# Designing a minibinder against a LytTr domain protein

The site considered here, on a LytTr DNA-binding domain-containing protein from Maribacter aquivivus, poses a mixed chemical problem. A short, leucine-rich helix lies among lysines, arginines and serines, so a binder must cover nonpolar surface without stranding polar groups. No binder here has been made or assayed: structures and outcomes alike are computed.

Target: MLKQINIHNKGEVVILTVGDCKVDIIGGFYVQLGDFLIMLKNLKTLEIKKFRRVCIKVKSWHLFNQRSIRIFNIDIMEPGEYLIEFIKPEQVLIKRSRLPILNLLKEPINNKNLEIGLIN

Starting binder: SDEAEEIVKDMLNLSESDYEKVRETLFRLVDYWYNAGPDGRERLKYYFQKILDEMYENGEISEEDYRFIREEFKELISLLETGEVFELIEKRLN

This is the structural model for those sequences.
């Protein structure tokens, strides 16, 4: 499963299978997350889990041919419907350049338009 | 030690998370560029390419990053040559 979700979405139901579930942030070369978190609520059990931050950032291409950065993962132990919720999405900042000097000079991608790719 | 070489080494080894060092290196670069004359500017370009090539040959950066950084340096030089760097500093850092 691959799904694109705006980080300002106030709650969306996603269908997950047992296994690894990964989150990429779309559209940048460097990301600052601040206190940004993603929660999953199992709609059958009502159990709530937090995604874990990844320590190693991996670049990948998504369906829209945009560069992305792996930011979170979680192991899904129960298949089914989950409510995905975003905490403090306004704190996410994406930089447009590999040279830090240029990132001081370039305007970041508008936070309102930021999306994640959910991969399960 | 050559100031052009030191600026390039700093520029290519910066951590994005060290805002004050990135800012300091930007101002060092701008000051160097506008005071160094044509020979100093060419020396900066020489060291940038030389050190970037060494980083790639040593496996420190990927081919994709190597190509991208080369194009970004051309953009940076254009901003310095046209004086647009000052407009962007005013807009973004003030």
């Amino acid at each position: 499963m691959l799904k694109q979700i705006n980080i300002h979405n106030k709650g969306e139901v996603v269908i997950l299978t047992v296994g690894d579930c990964k989150v990429d942030i779309i559209g940048g070369f460097y990301v600052q997350l601040g206190d940004f978190l993603i929660m999953l609520k199992n709609l059958k059990t009502l159990e709530i889990k937090k995604f874990r931050r990844v320590c190693i950032k991996v670049k990948s291409w998504h369906l829209f041919n945009q560069r992305s950065i792996r930011i979170f993962n979680i192991d899904i132990m129960e298949p089914g419907e989950y409510l995905i919720e975003f905490i403090k999405p306004e704190q996410v900042l994406i930089k447009r350049s590999r040279l830090p000097i240029l990132n001081l000079l370039k305007e970041p991608i508008n936070n309102k338009n930021l999306e994640i790719g959910l991969i399960n | 030690s050559d100031e052009a070489e030191e600026i390039v080494k700093d520029m290519l080894n910066l951590s994005e998370s060290d805002y004050e060092k990135v800012r300091e290196t930007l101002f060092r670069l701008v000051d160097y560029w506008y005071n160094a004359g044509p020979d100093g500017r060419e020396r900066l370009k020489y060291y940038f390419q030389k050190i970037l090539d060494e980083m790639y040959e040593n496996g420190e950066i990927s081919e994709e990053d190597y190509r991208f950084i080369r194009e970004e340096f051309k953009e940076l030089i254009s901003l310095l040559e046209t004086g647009e760097v000052f407009e962007l500093i005013e807009k973004r850092l003030n």

Every swap is made in the 94-residue binder, and each design is compared with the parent sequence, the best one so far.

## 1. Positions 11, 14 and 88

The first design has phenylalanine in place of Met11 and isoleucine in place of both Leu14 and Leu88. The original residues touch the target's Ile101, Pro100 and Leu105, respectively. At first pass, the combination seems to hurt predicted binding. No reliable pose emerges, and no single swap can be blamed.

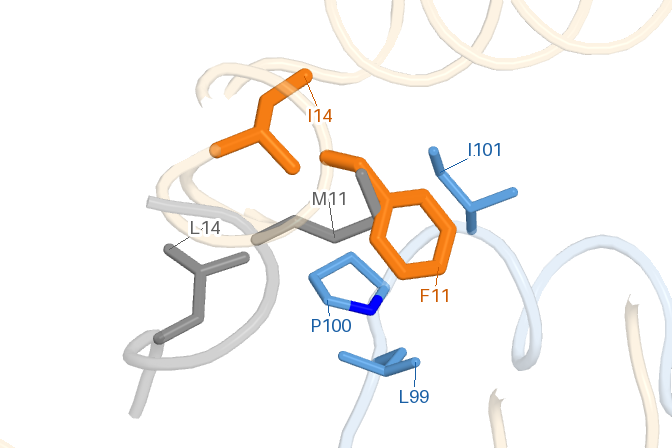
Met11 to phenylalanine and Leu14 to isoleucine near target Leu99, Pro100 and Ile101, with old side chains gray, new ones orange and target residues blue. In every panel, a dashed line is a polar contact in that particular model; some don't hold up in repeat predictions, and the text doesn't count them.

## 2. Positions 16, 68 and 72

Tryptophan stands in place of Glu16, alanine of Phe68 and histidine of Glu72. On the target, Glu16 pairs with Lys95, Phe68 rests against Phe29 and Arg98, and Glu72 hydrogen-bonds to Ser97 and the backbone of Arg98 and Leu99. Judged against the parent sequence, the modelled hold is looser. The pose is uncertain, leaving the three effects unresolved.

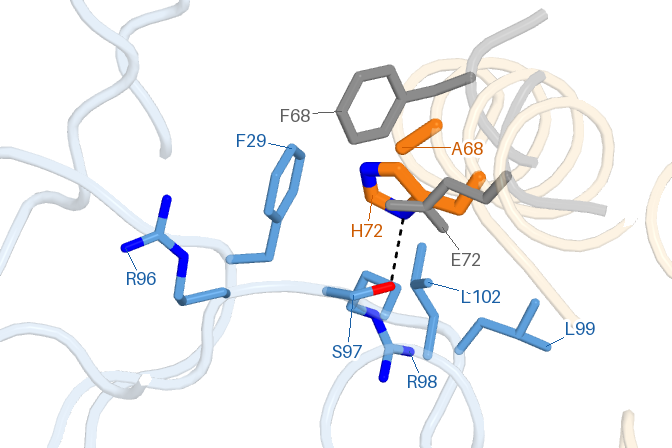
Glu72 to histidine and Phe68 to alanine, near target Phe29, Ser97 and Arg98.

## 3. Position 72

Valine in place of Glu72 changes only that hydrogen-bonding residue in the binder's fourth helix. For this variant, predicted affinity declines. No dependable pose is found, but valine's side chain cannot accept hydrogen bonds, which probably leaves the target's loop without a partner.

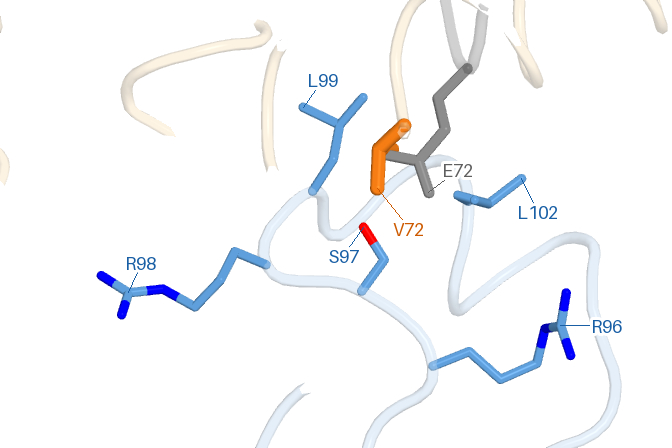
Glu72 to valine, beside target Ser97, Arg98 and Leu99.

## 4. Positions 26, 72 and 75

This design has isoleucine in place of Leu26, leucine in place of Glu72 and tyrosine in place of Glu75. Besides Glu72's bonds, the parent has Leu26 against target Ile101 and Leu105, and Glu75 paired with target Lys106. With these swaps, computed binding falls sharply. Removing two carboxylates beside a basic surface is a plausible cause, though no trustworthy pose supports it.

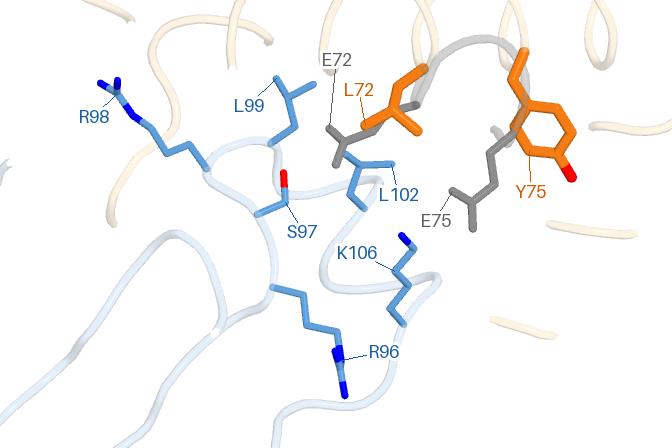
Glu72 to leucine and Glu75 to tyrosine, near target Arg98, Leu102 and Lys106.

## 5. Position 72

Threonine in place of Glu72 presents a hydroxyl to the target loop that the glutamate binds. The swap is predicted to destabilize the complex. The pose is again unreliable; a short, neutral, branched side chain apparently cannot replace the carboxylate. The starting binder remains the parent.

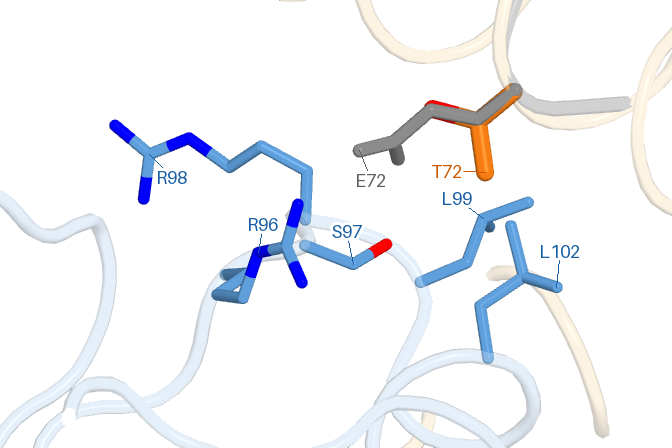
Glu72 to threonine, overlaid on the earlier pose beside target Ser97, Arg98 and Leu99.

## 6. Position 14

Consider isoleucine in place of Leu14, a loop residue lying against the target's Pro100. Predicted affinity is neither raised nor lowered. Isoleucine keeps the contact, suggesting that either shape serves and that this swap alone does not explain design 1.

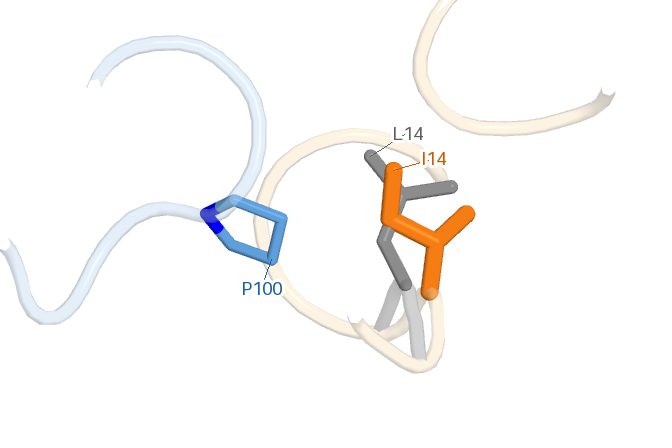
Leu14 to isoleucine, beside target Pro100.

## 7. Position 16

Tyrosine in place of Glu16 alters a loop residue that forms a salt bridge with target Lys95, touches Pro100 and hydrogen-bonds to Asn103. The swap seems to help predicted binding. Tyrosine contacts all three, adds target Tyr30, and hydrogen-bonds to the backbone of Ser97 and Arg98. The broader packing likely outweighs the lost charge pair. This design becomes the parent sequence.

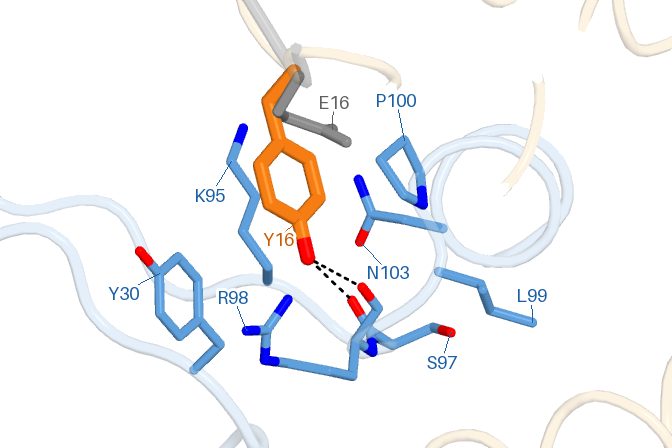
Glu16 to tyrosine, among target Tyr30, Ser97, Arg98 and Pro100.

## 8. Position 88

Isoleucine goes in place of Leu88, which meets the target's Leu105 from the fifth helix. The modelled hold is neither firmer nor looser than the parent's. The contact survives and the binder's Val85 joins it, so exact shape seems unimportant here.

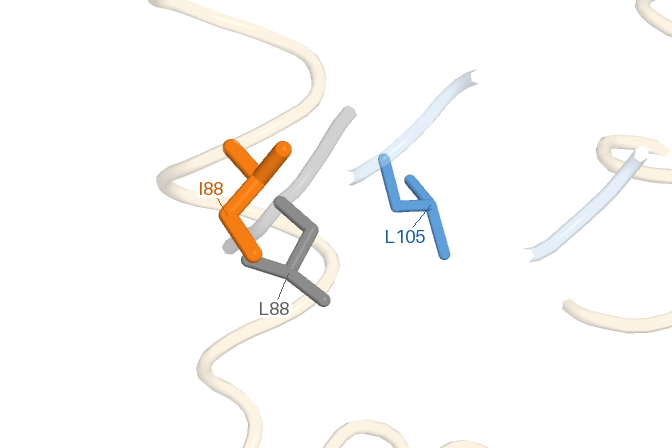
Leu88 to isoleucine, beside target Leu105.

## 9. Position 26

Serine in place of Leu26 shortens a second-helix side chain that covers target Ile101 and Leu105. Predicted affinity holds steady. The pose shifts: serine touches target Pro100, Ile101 and Leu104 and hydrogen-bonds to the Ile101 backbone, while the binder's Met11 finds new partners. This rearrangement may offset the lost bulk.

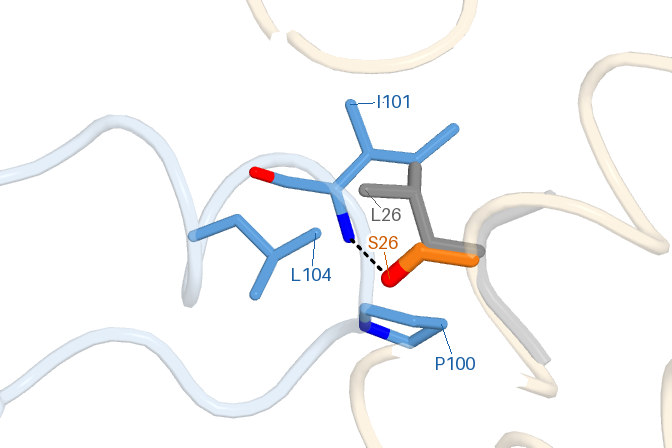
Leu26 to serine, near target Pro100, Ile101 and Leu104.

## 10. Position 75

Aspartate in place of Glu75 shortens the acid that touches target Leu102 and pairs with Lys106. Computed binding stays level. Aspartate only grazes Leu102 and loses the salt bridge, which therefore appears dispensable in this parent.

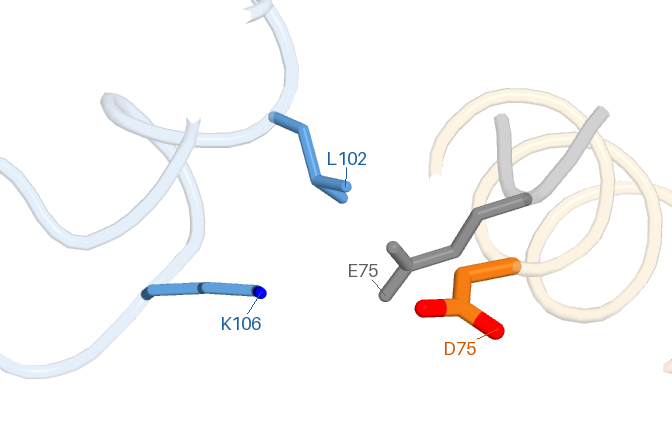
Glu75 to aspartate, near target Leu102 and Lys106.

## 11. Position 16

Tryptophan in place of Tyr16 enlarges the ring that lies against target Tyr30 and Pro100 and bonds to the nearby backbone. The predicted stability of the complex is unchanged. Tryptophan keeps the packing and extends it to target Arg98, but lacks the backbone bonds. Aromatic surface is probably what both residues contribute, and tyrosine stays.

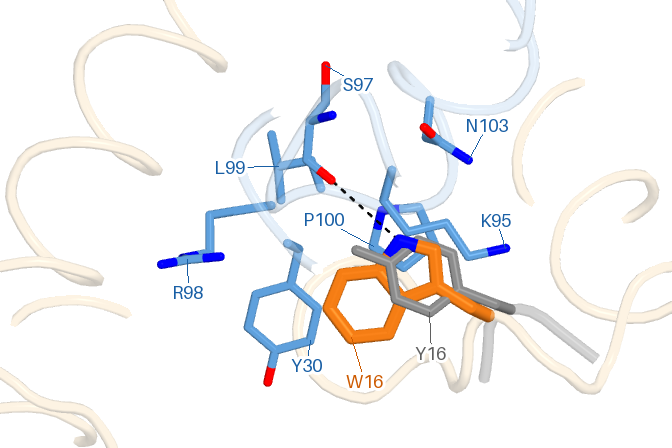
Tyr16 to tryptophan, among target Tyr30, Arg98, Pro100 and Asn103.

## 12. Positions 68, 72 and 92

Consider aspartate in place of both Phe68 and Glu72, with asparagine in place of Arg92. In this parent, Phe68 only brushes target Arg67, Glu72 binds the loop from Ser97 to Leu99, and Arg92 lies along target Leu105 to Pro108. Predicted affinity is greatly raised.

Both aspartates form salt bridges with target Arg67, as does the binder's Glu71. Asp68 also hydrogen-bonds to target Ser60 and His62, Asp72 retains the bond to the Arg98 backbone, and Asn92 bonds to the Leu105 backbone. Acids gathered around an arginine offer a likely explanation, although no swap is isolated. All three pass into the new parent sequence.

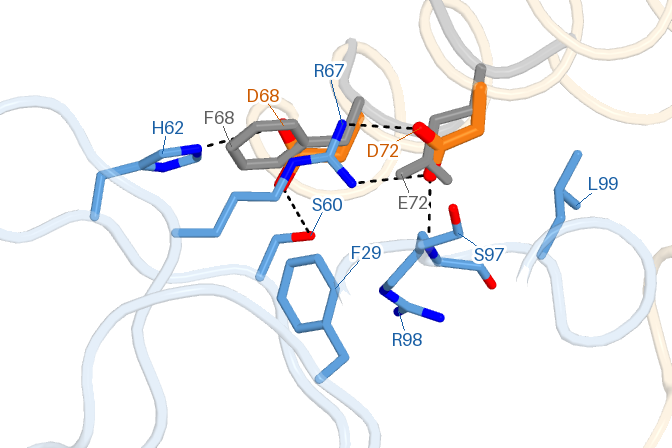
Glu72 and Phe68 to aspartate, near target Ser60, His62, Arg67 and Arg98.

## 13. Position 22

Isoleucine in place of Val22 adds one carbon against the target's Pro100, Ile101 and Leu104. The swap seems to hurt predicted binding badly. Those contacts persist, but the binder's Glu71 loses its salt bridges to target Arg67 and Arg96, and Asp65 loses a bond to target Ser60. Extra bulk in a snug spot may displace the distant polar contacts.

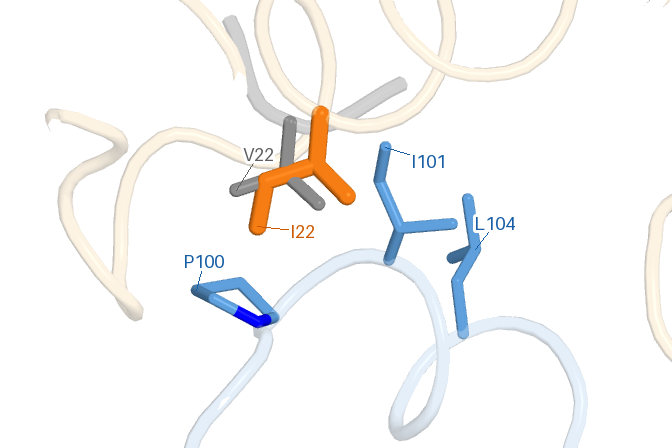
Val22 to isoleucine, against target Pro100, Ile101 and Leu104.

## 14. Positions 22, 65 and 75

Threonine stands in place of Val22, histidine of Asp65 and glycine of Glu75. Val22 meets the target helix, Asp65 binds target Ser60 and Arg98, and Glu75 reaches Leu102 and Lys106. The modelled hold is looser than the parent's. Threonine keeps valine's contacts, histidine engages only Arg98, and glycine makes no lasting contact. The thinner polar network may be responsible.

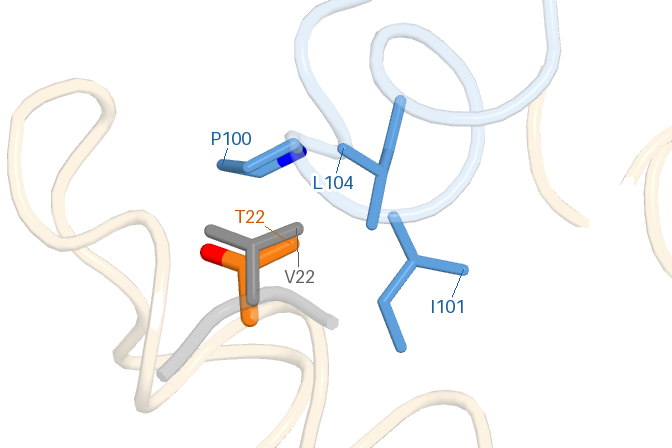
Val22 to threonine, against target Pro100, Ile101 and Leu104.

## 15. Position 75

Glycine in place of Glu75, now alone, removes the side chain facing target Leu102 and Lys106. Predicted affinity declines steeply. Both contacts vanish, and the binder's Asp65 and Asp68 lose their bonds to target Ser60. Since aspartate was tolerated earlier without the salt bridge, lost charge or glycine's weakening of the helix may matter more. The contacts do not explain why design 14 suffers less.

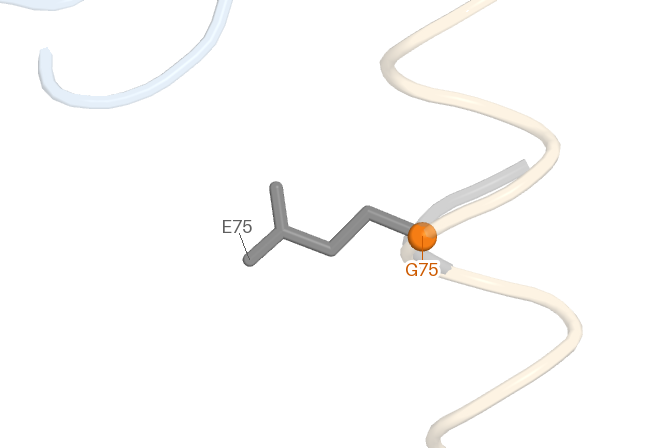
Glu75 to glycine, with no target residue close enough to be drawn.

## 16. Position 64

Glutamine in place of Glu64 neutralizes a fourth-helix residue that touches the target's Ser60. With this swap, computed binding rises. Glutamine keeps that contact and gains a hydrogen bond to target His62. An amide can both donate and accept, and may also ease repulsion among the binder's neighboring acids. This design becomes the parent sequence.

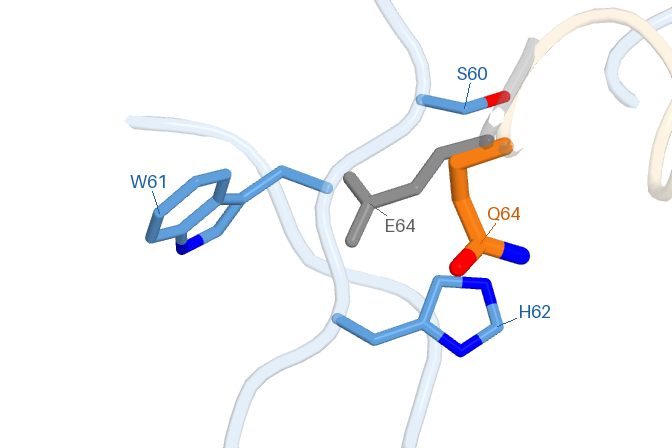
Glu64 to glutamine, beside target Ser60, Trp61 and His62.

## 17. Positions 65, 69 and 79

This design has tyrosine in place of Asp65, alanine in place of Ile69 and phenylalanine in place of Leu79. Asp65 binds target Ser60 and Arg98, Ile69 rests on Arg98, and Leu79 skims Leu102 and Leu105. The swaps are predicted to destabilize the complex. Phenylalanine gains packing on Leu102, but tyrosine merely leans on Arg98, alanine scarcely reaches it, and the binder's Gln64 loses its bond to target His62. The polar losses plausibly dominate.

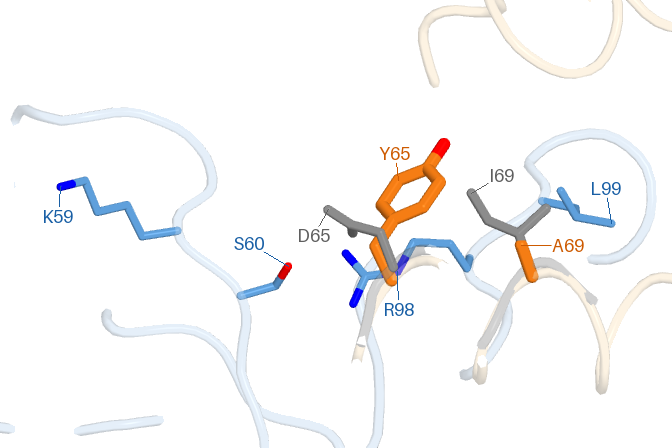
Asp65 to tyrosine and Ile69 to alanine, near target Ser60, Arg98 and Leu99.

## 18. Position 23

Consider lysine in place of Arg23, which makes only glancing contact with the target's Leu104. Predicted affinity is neither raised nor lowered. Lysine is equally peripheral and keeps the charge, so little difference is expected.

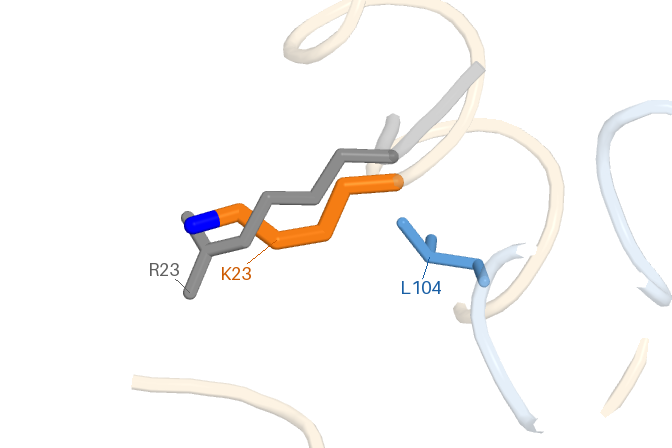
Arg23 to lysine, near target Leu104.

## What the predictions favor

The best sequence is design 16, which carries Tyr16, Gln64, Asp68, Asp72 and Asn92. It has a confidently modelled interface and is predicted to bind far better than the start.

Final binder: SDEAEEIVKDMLNLSYSDYEKVRETLFRLVDYWYNAGPDGRERLKYYFQKILDEMYENGEISEQDYRDIREDFKELISLLETGEVFELIEKNLN

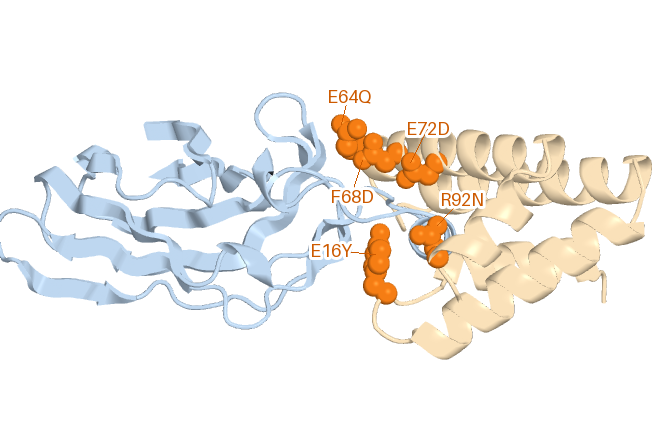
The final complex, with the target pale blue, the binder pale orange and side chains that differ from the start as orange spheres.

Against the target's helix, the predictions favor nonpolar cover from binder Met11, Leu14, Tyr19, Val22, Leu26 and Leu88. Positions 14 and 88 accept isoleucine, and 26 tolerates serine with a shifted pose, but 22 prefers the smaller valine to isoleucine. Position 16 favors an aromatic ring against target Tyr30 and Pro100.

Along the binder's fourth helix, they favor acids at 65, 68, 71 and 72, facing target Ser60, Arg67, Arg96 and Arg98, with glutamine at 64 for target His62 and an acid at 75. Support for the aspartates at 65, 68 and 72, and for Asn92, comes from combined swaps, and Glu71 is never varied. The clearest things to avoid are valine or threonine at 72, isoleucine at 22 and glycine at 75.